Nanobody variants against a Bacteroidota nucleotidyl transferase domain protein

Target, a polymerase nucleotidyl transferase domain-containing protein from Bacteroidota: MNKKSVLERLSTLKMPLMAVGVSQLGLFGSTVRGENTRKSDIDILIDFSEGQETYFNFLNACNILQEAFGKIKLDVVTKKGLSPYIGETILNEVEYV

Starting binder, a 119-residue nanobody: EVQLVESGGGLVQPGRSLTLSCAASGFTFGFNVQGWYRQAPGKQRELVAAIKDDDGQPADSVKGRFTISRDNAKNSIYLQMNSLRPEDTALYYCARNRLSGGGLLISYWGQGTQVTVSS

This is the structural model for those sequences.
Amino acid sequence: MNKKSVLERLSTLKMPLMAVGVSQLGLFGSTVRGENTRKSDIDILIDFSEGQETYFNFLNACNILQEAFGKIKLDVVTKKGLSPYIGETILNEVEYV
Amino acid sequence: EVQLVESGGGLVQPGRSLTLSCAASGFTFGFNVQGWYRQAPGKQRELVAAIKDDDGQPADSVKGRFTISRDNAKNSIYLQMNSLRPEDTALYYCARNRLSGGGLLISYWGQGTQVTVSS
């Protein structure tokens, strides 16, 4: 899928993801840079509202995303889980929906 | 490449028990948050249990009947399902998230194992 199609699909997921505590939803990685191939994972950043980052909310968010993208491999990262080593690079390129 | 394989499903009578397992292929460790989901025909997929480390929690809908556990030596997680009811009939999936370098969580999903509870 190209960048535009991924961002459009992510935009449709904002309400379901808010229902499980997600406050920010964004695209990063090769797809946001337009460098992806058919084998590329889709790299998605999420952030939760204060007090909402639970095991259940995280797994429910992952399920919503995976169902929307079918069999495409997704890499999901939380904003609070970003390492100092690569977190700045991700935050500089992420496009929020 | 990591693949997850669920097993242990089948046809059982109400009130019986089943143990589902989810094994990861290859040499893979560092799993983080992991869980079991189920999907009945015409329904949305729902999370029934989650685990991180040895802290397993069932969903409220199955609390007291389902227990999630892990065995790192076998690189597996399990779902113990007791007192099964017809409404537990579903395709059961595992999802396991691995922490990679830099804090990135990589999600792996199984293909599912069918559980049918019927007399």
């Amino acid at each position: 899928m190209n960048k535009k199609s991924v961002l459009e699909r992510l935009s449709t997921l904002k309400m379901p993801l808010m229902a499980v505590g997600v406050s920010q939803l964004g695209l990063f990685g090769s797809t946001v840079r337009g460098e992806n191939t058919r084998k590329s994972d889709i790299d998605i950043l999420i952030d939760f509202s204060e007090g909402q980052e639970t095991y259940f909310n995280f797994l429910n968010a992952c399920n919503i995303l995976q169902e929307a993208f079918g069999k495409i491999k997704l890499d999901v990262v939380t904003k609070k889980g970003l390492s100092p080593y690569i977190g700045e690079t991700i935050l500089n390129e992420v496009e929020y929906v | 490449e990591v693949q997850l394989v669920e097993s242990g499903g089948g046809l059982v009578q109400p009130g019986r028990s089943l143990t589902l397992s989810c094994a990861a292929s290859g040499f893979t460790f560092g799993f983080n948050v992991q869980g079991w989901y189920r999907q009945a025909p015409g329904k949305q997929r729902e999370l029934v249990a989650a685990i991180k480390d040895d802290d397993g929690q069932p969903a409220d809908s199955v609390k007291g009947r389902f227990t999630i556990s892990r065995d790192n030596a076998k690189n597996s997680i399990y779902l113990q399902m007791n007192s099964l009811r017809p409404e537990d009939t579903a395709l059961y999936y595992c999802a396991r998230n691995r922490l990679s370098g830099g804090g990135l969580l990589i999600s792996y999903w199984g293909q599912g194992t069918q559980v049918t509870v019927s007399s």

The site includes a helical stretch of the target bearing Tyr55, Phe56, Phe58, Leu59, Cys62, Asn63 and Glu67, and a strand running from Asp75 to Thr78. The nanobody meets it with its CDR loops and several framework residues. Numbering is sequential along each chain and follows no antibody scheme. All structures and binding effects described here are computed predictions, not measurements. Each trial makes one substitution in the parent sequence, meaning the best design up to that point.

Trial 1 is A59G in CDR2, which appears beneficial to predicted binding. Ala59 rests against target Phe56, whereas Gly59 only grazes it. The pose shifts: binder Gln57 now meets Phe56, and Arg45 and Asp55 gain backbone hydrogen bonds to target Glu67 and Tyr55, respectively. Binder Val33 leaves target Tyr55 and Phe58, and binder Tyr37 loses its hydrogen bond to the backbone of target Leu59. Removing the methyl group may let the whole nanobody settle more favourably. A59G is carried forward.

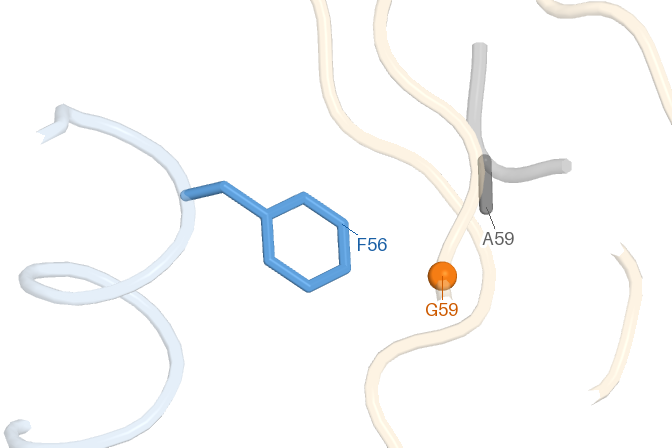
A59G beside target Phe56, with the old side chain in gray, the new in orange and target residues in blue. In every panel, a dashed line is a polar contact in that particular model; only those that persist from model to model count as bonds in the text.

Under the L105G variant of trial 2, interaction with the target is predicted to be strongly disfavoured. In the parent sequence this CDR3 leucine only brushes target Asp75, yet with glycine the nanobody cannot be placed reliably. So slight a contact does not explain the loss, though leucine may help hold the loop in shape. Leu105 stays.

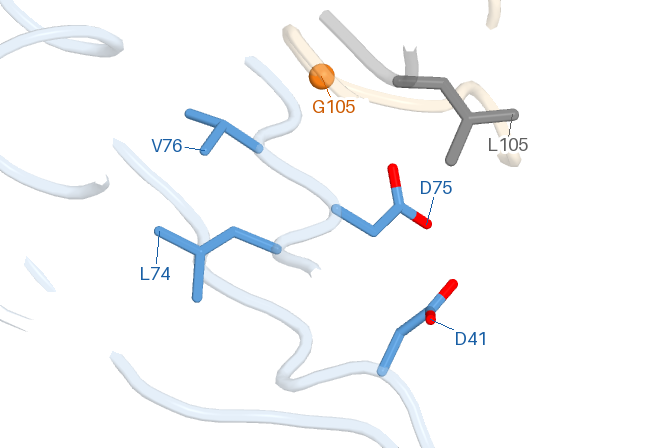
L105G with target Asp41, Leu74, Asp75 and Val76.

Versus the parent sequence, the K52W variant of trial 3 is expected to be a much weaker binder. Lys52 in CDR2 lies against target Tyr55, and the tryptophan variant has no dependable binding position. A broad, rigid indole may fit poorly where a flexible chain lies beside the ring. Lys52 is kept.

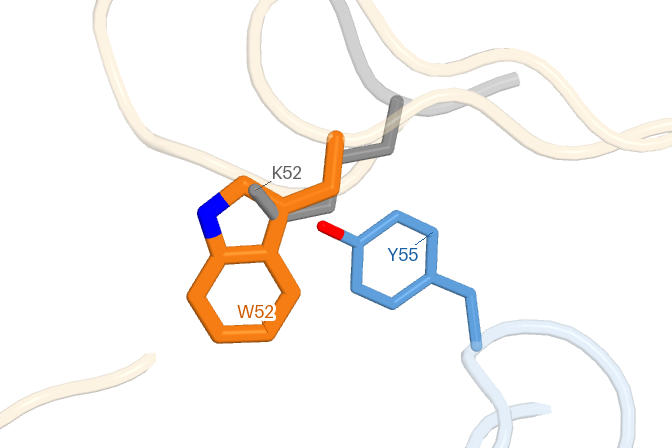
K52W beside target Tyr55.

Trial 4 is A50L, also in CDR2, and it appears highly detrimental to modelled binding. Ala50 sits against target Tyr55 and Phe56, while with leucine no convincing complex emerges. The likely reason is that the space beside these rings accepts a methyl group but not a larger, branched side chain. The substitution is dropped.

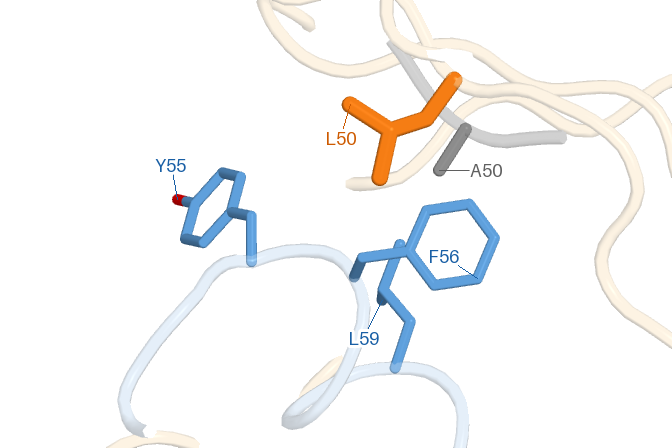
A50L with target Tyr55, Phe56 and Leu59.

With G102L in trial 5, the computed interaction is heavily disfavoured. Gly102 in CDR3 skims target Phe58, Val76, Val77, Thr78 and Gly81, and the placement of the leucine variant is uncertain. A loop passing this close may have no room for leucine, or may need a backbone bend that glycine adopts more easily. Gly102 remains.

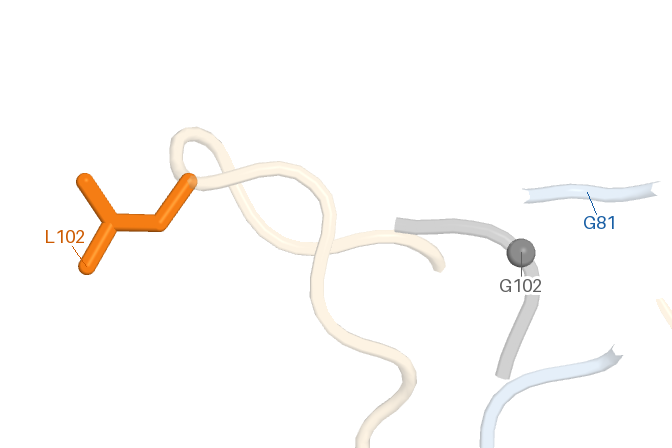
G102L laid onto the pose of the parent sequence, near target Gly81.

Compared with the parent sequence, the N97H variant of trial 6 is predicted to be a far stronger binder. Asn97 in CDR3 hardly reaches target Leu59, but His97 presses against it. Binder Val33 also regains contact with target Tyr55, while Ala50 stops packing against that residue. The imidazole plausibly offers the leucine a broader surface than the short amide does, while remaining polar. N97H joins A59G in the parent sequence.

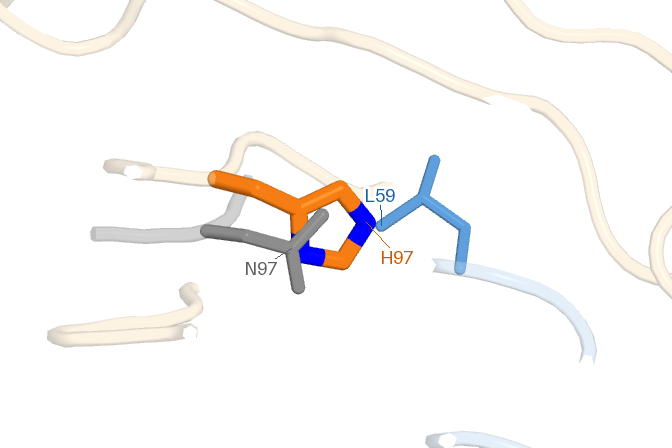
N97H beside target Leu59.

Trial 7, H97L, appears very damaging to predicted binding. With leucine in place of the histidine that meets target Leu59, the nanobody has no well-defined position on the target. Hydrophobicity alone therefore seems insufficient here, and the flat shape or polarity of the ring may matter. His97 is retained.

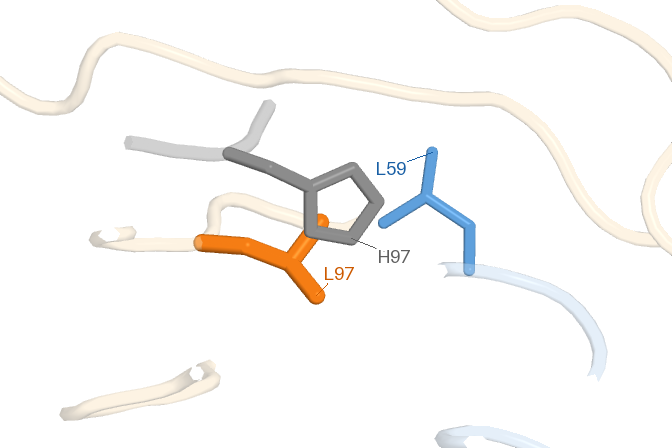
H97L beside target Leu59.

Under the L104M variant of trial 8, interaction with the target is expected to be essentially unaffected. Leu104 in CDR3 contacts target Phe58 and Cys62, and Met104 does the same. Both side chains are nonpolar and similar in size, which probably lets either cover this patch. The parent sequence keeps Leu104.

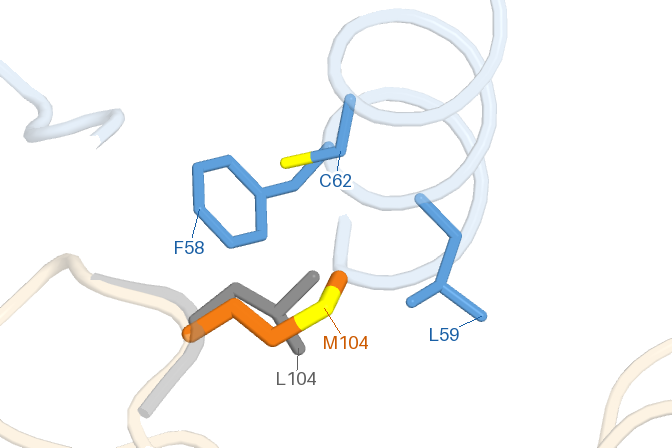
L104M with target Phe58, Leu59 and Cys62.

Against the parent sequence, the L99W variant of trial 9 is modelled as a roughly equal binder. Leu99 in CDR3 leans on target Phe58, and Trp99 extends to Tyr55 as well. Binder Leu104 picks up target Leu59, but Gly102 loses a backbone hydrogen bond to target Thr78. The added packing and the lost bond may offset each other. Leu99 stays.

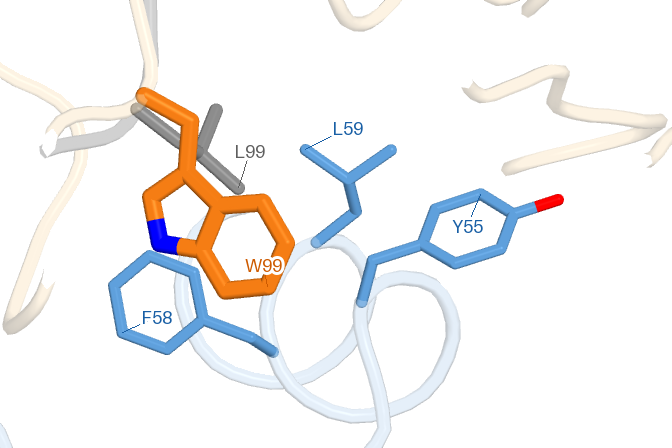
L99W with target Tyr55, Phe58 and Leu59.

Trial 10 is K52D, which appears severely detrimental to computed binding. Asp52 touches target Tyr55, as lysine does. However, binder Ala50 and Asp55 lose their backbone hydrogen bonds to Tyr55, and Gly102 loses its backbone pairing with target Thr78. A short acidic side chain just ahead of the binder's Asp53, Asp54 and Asp55 may distort CDR2. The substitution is not kept.

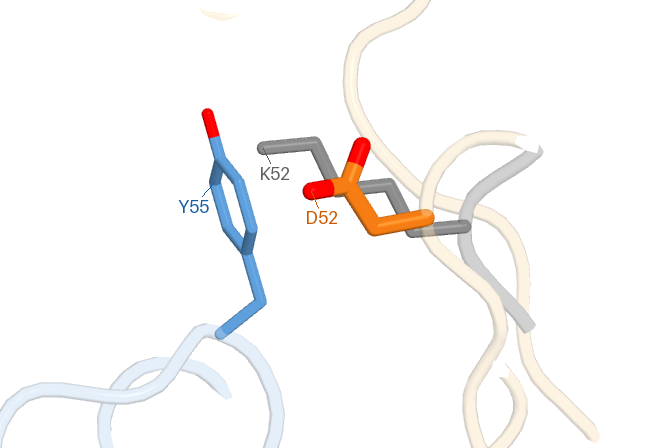
K52D beside target Tyr55.

With K52F in trial 11, interaction is predicted to be strongly disfavoured. Phe52 preserves the contact with target Tyr55, and binder Leu99 gains one, but the backbone hydrogen bonds from Ala50 and Asp55 to that tyrosine disappear again. Since phenylalanine is neutral, added negative charge cannot be the only way to upset this loop. Lys52 remains.

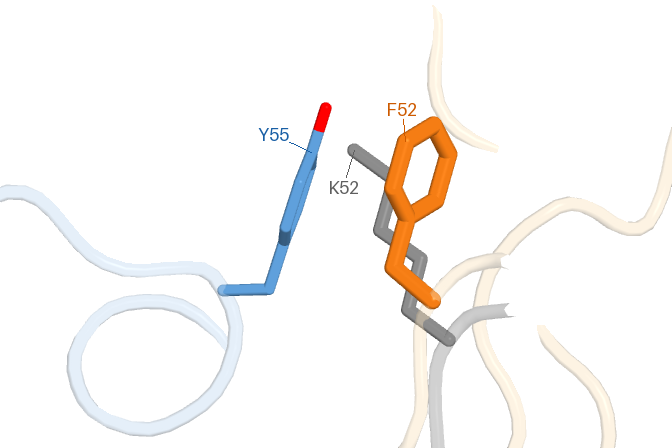
K52F beside target Tyr55.

Relative to the parent sequence, the K52E variant of trial 12 is computed to be a far weaker binder. Glu52 still lies against target Tyr55, but the same hydrogen bonds are lost as with aspartate. New contacts from binder Asn32 to target Tyr55, and from binder Leu105 to target Phe58 and Leu59, apparently do not compensate. The longer acid is also set aside.

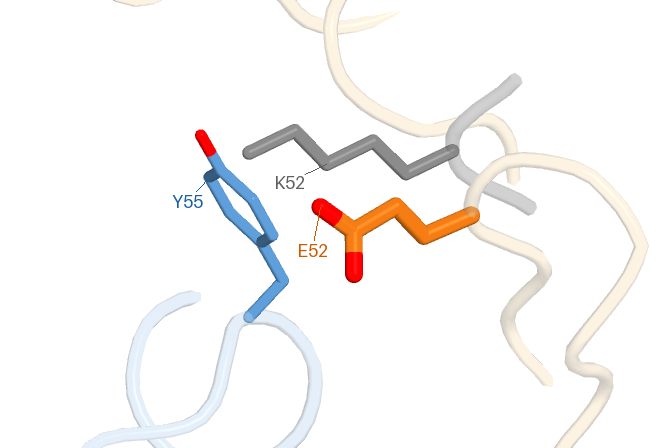
K52E beside target Tyr55.

Trial 13 repeats K52W, now with His97 present, and it appears highly detrimental to predicted binding. This time the variant can be placed, with Trp52 taking over lysine's contact with target Tyr55. Binder Phe31 and Leu99 also reach Tyr55, and Gln57 hydrogen bonds to target Thr54. In the framework, however, Tyr37 leaves target Asn63, and Arg45 loses its backbone hydrogen bonds to target Asn63 and Glu67. Accommodating the indole may pull the framework away from the helix. The parent sequence is unchanged.

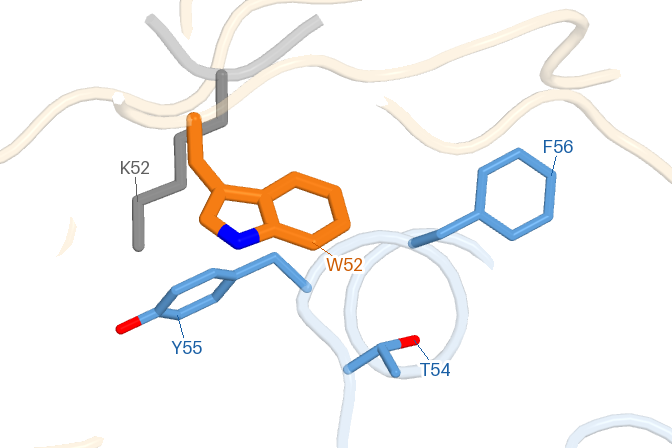
K52W with target Thr54, Tyr55 and Phe56.

Under the G103R variant of trial 14, interaction with the target is expected to be favoured. Gly103 in CDR3 makes only glancing contact with target Phe58, Val76 and Val77. Arg103 forms a salt bridge with target Asp75 and lies along Val77, so its charged tip and aliphatic stem both seem suited to this strand. Target Leu59 gains contact with binder Leu99 and loses it with Val33, and binder Gly102 gives up a backbone hydrogen bond to target Thr78, although their backbones remain paired. G103R is carried forward.

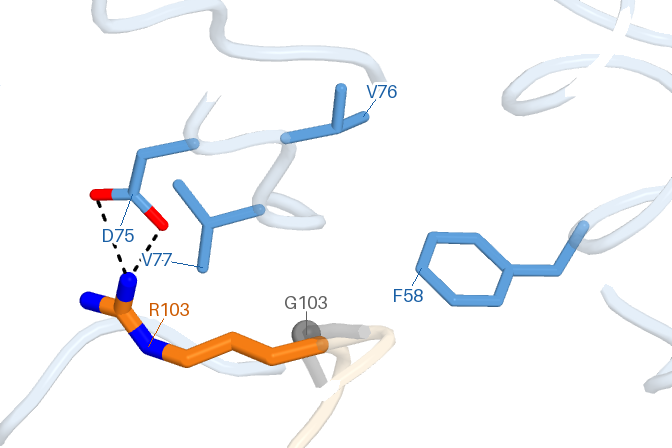
G103R with target Phe58, Asp75, Val76 and Val77.

Versus the parent sequence, the D55P variant of trial 15 is predicted to bind about equally well. Asp55 in CDR2 makes a backbone hydrogen bond to target Tyr55, whereas Pro55 has no lasting contact with the target. The neighbouring binder residue Asp54 now hydrogen bonds to Tyr55 and rests against it, which may make up the difference. Asp55 is retained.

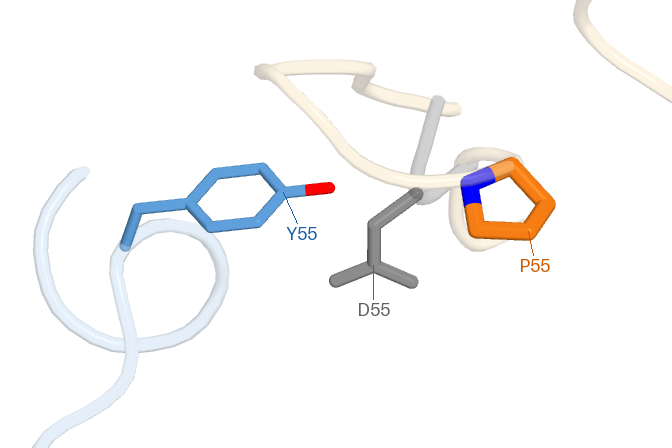
D55P near target Tyr55.

Trial 16, K52R, appears inconsequential for modelled binding. Arg52 lies against target Tyr55 just as Lys52 does. Both are long, flexible and positively charged, a combination that the acidic and aromatic replacements lack and that may support the aspartate-rich loop around the tyrosine. Lys52 stays.

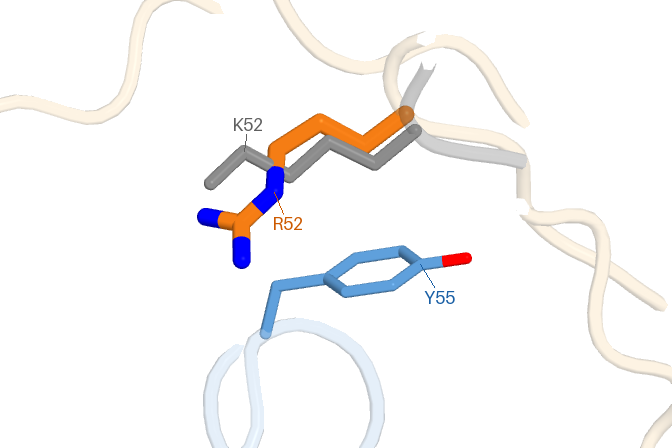
K52R beside target Tyr55.

The best design overall is that of trial 14, carrying A59G, N97H and G103R. It is predicted to bind far better than the starting nanobody, and its interface is modelled with confidence.

Final sequence: EVQLVESGGGLVQPGRSLTLSCAASGFTFGFNVQGWYRQAPGKQRELVAAIKDDDGQPGDSVKGRFTISRDNAKNSIYLQMNSLRPEDTALYYCARHRLSGGRLLISYWGQGTQVTVSS

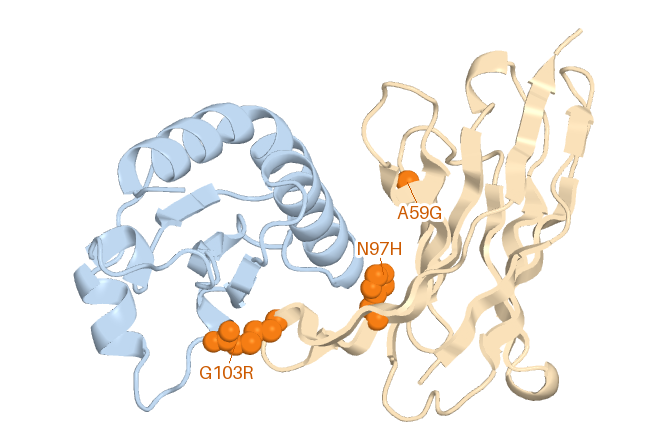
The whole final complex, with the target in pale blue, the binder in pale orange and side chains that differ from the start as orange spheres.

Against this target, the predictions favour a binder that covers the exposed aromatic and aliphatic residues of the helix while also engaging the strand. Around target Tyr55 and Phe56, they favour small residues at binder positions 50 (alanine) and 59 (glycine), lysine or arginine at 52, and hydrogen bonds from CDR2 to the tyrosine. Target Leu59 is best met by histidine at 97, among the residues tried. Nonpolar positions allow some latitude, with leucine or tryptophan at 99 and leucine or methionine at 104, and position 55 tolerates proline. At the strand, the preferred arrangement is Gly102 paired with the backbone of target Thr78 and Arg103 reaching target Asp75. Framework Tyr37, Arg45 and Leu47 contact target Asn63, Glu67 and Phe56, respectively, though no trial varies them.

The predictions argue against acidic or aromatic side chains at binder position 52, leucine at 50, 97 or 102, and glycine at 105. They also caution against treating a residue with little target contact as free to change, or assuming that extra packing will repay lost backbone hydrogen bonds.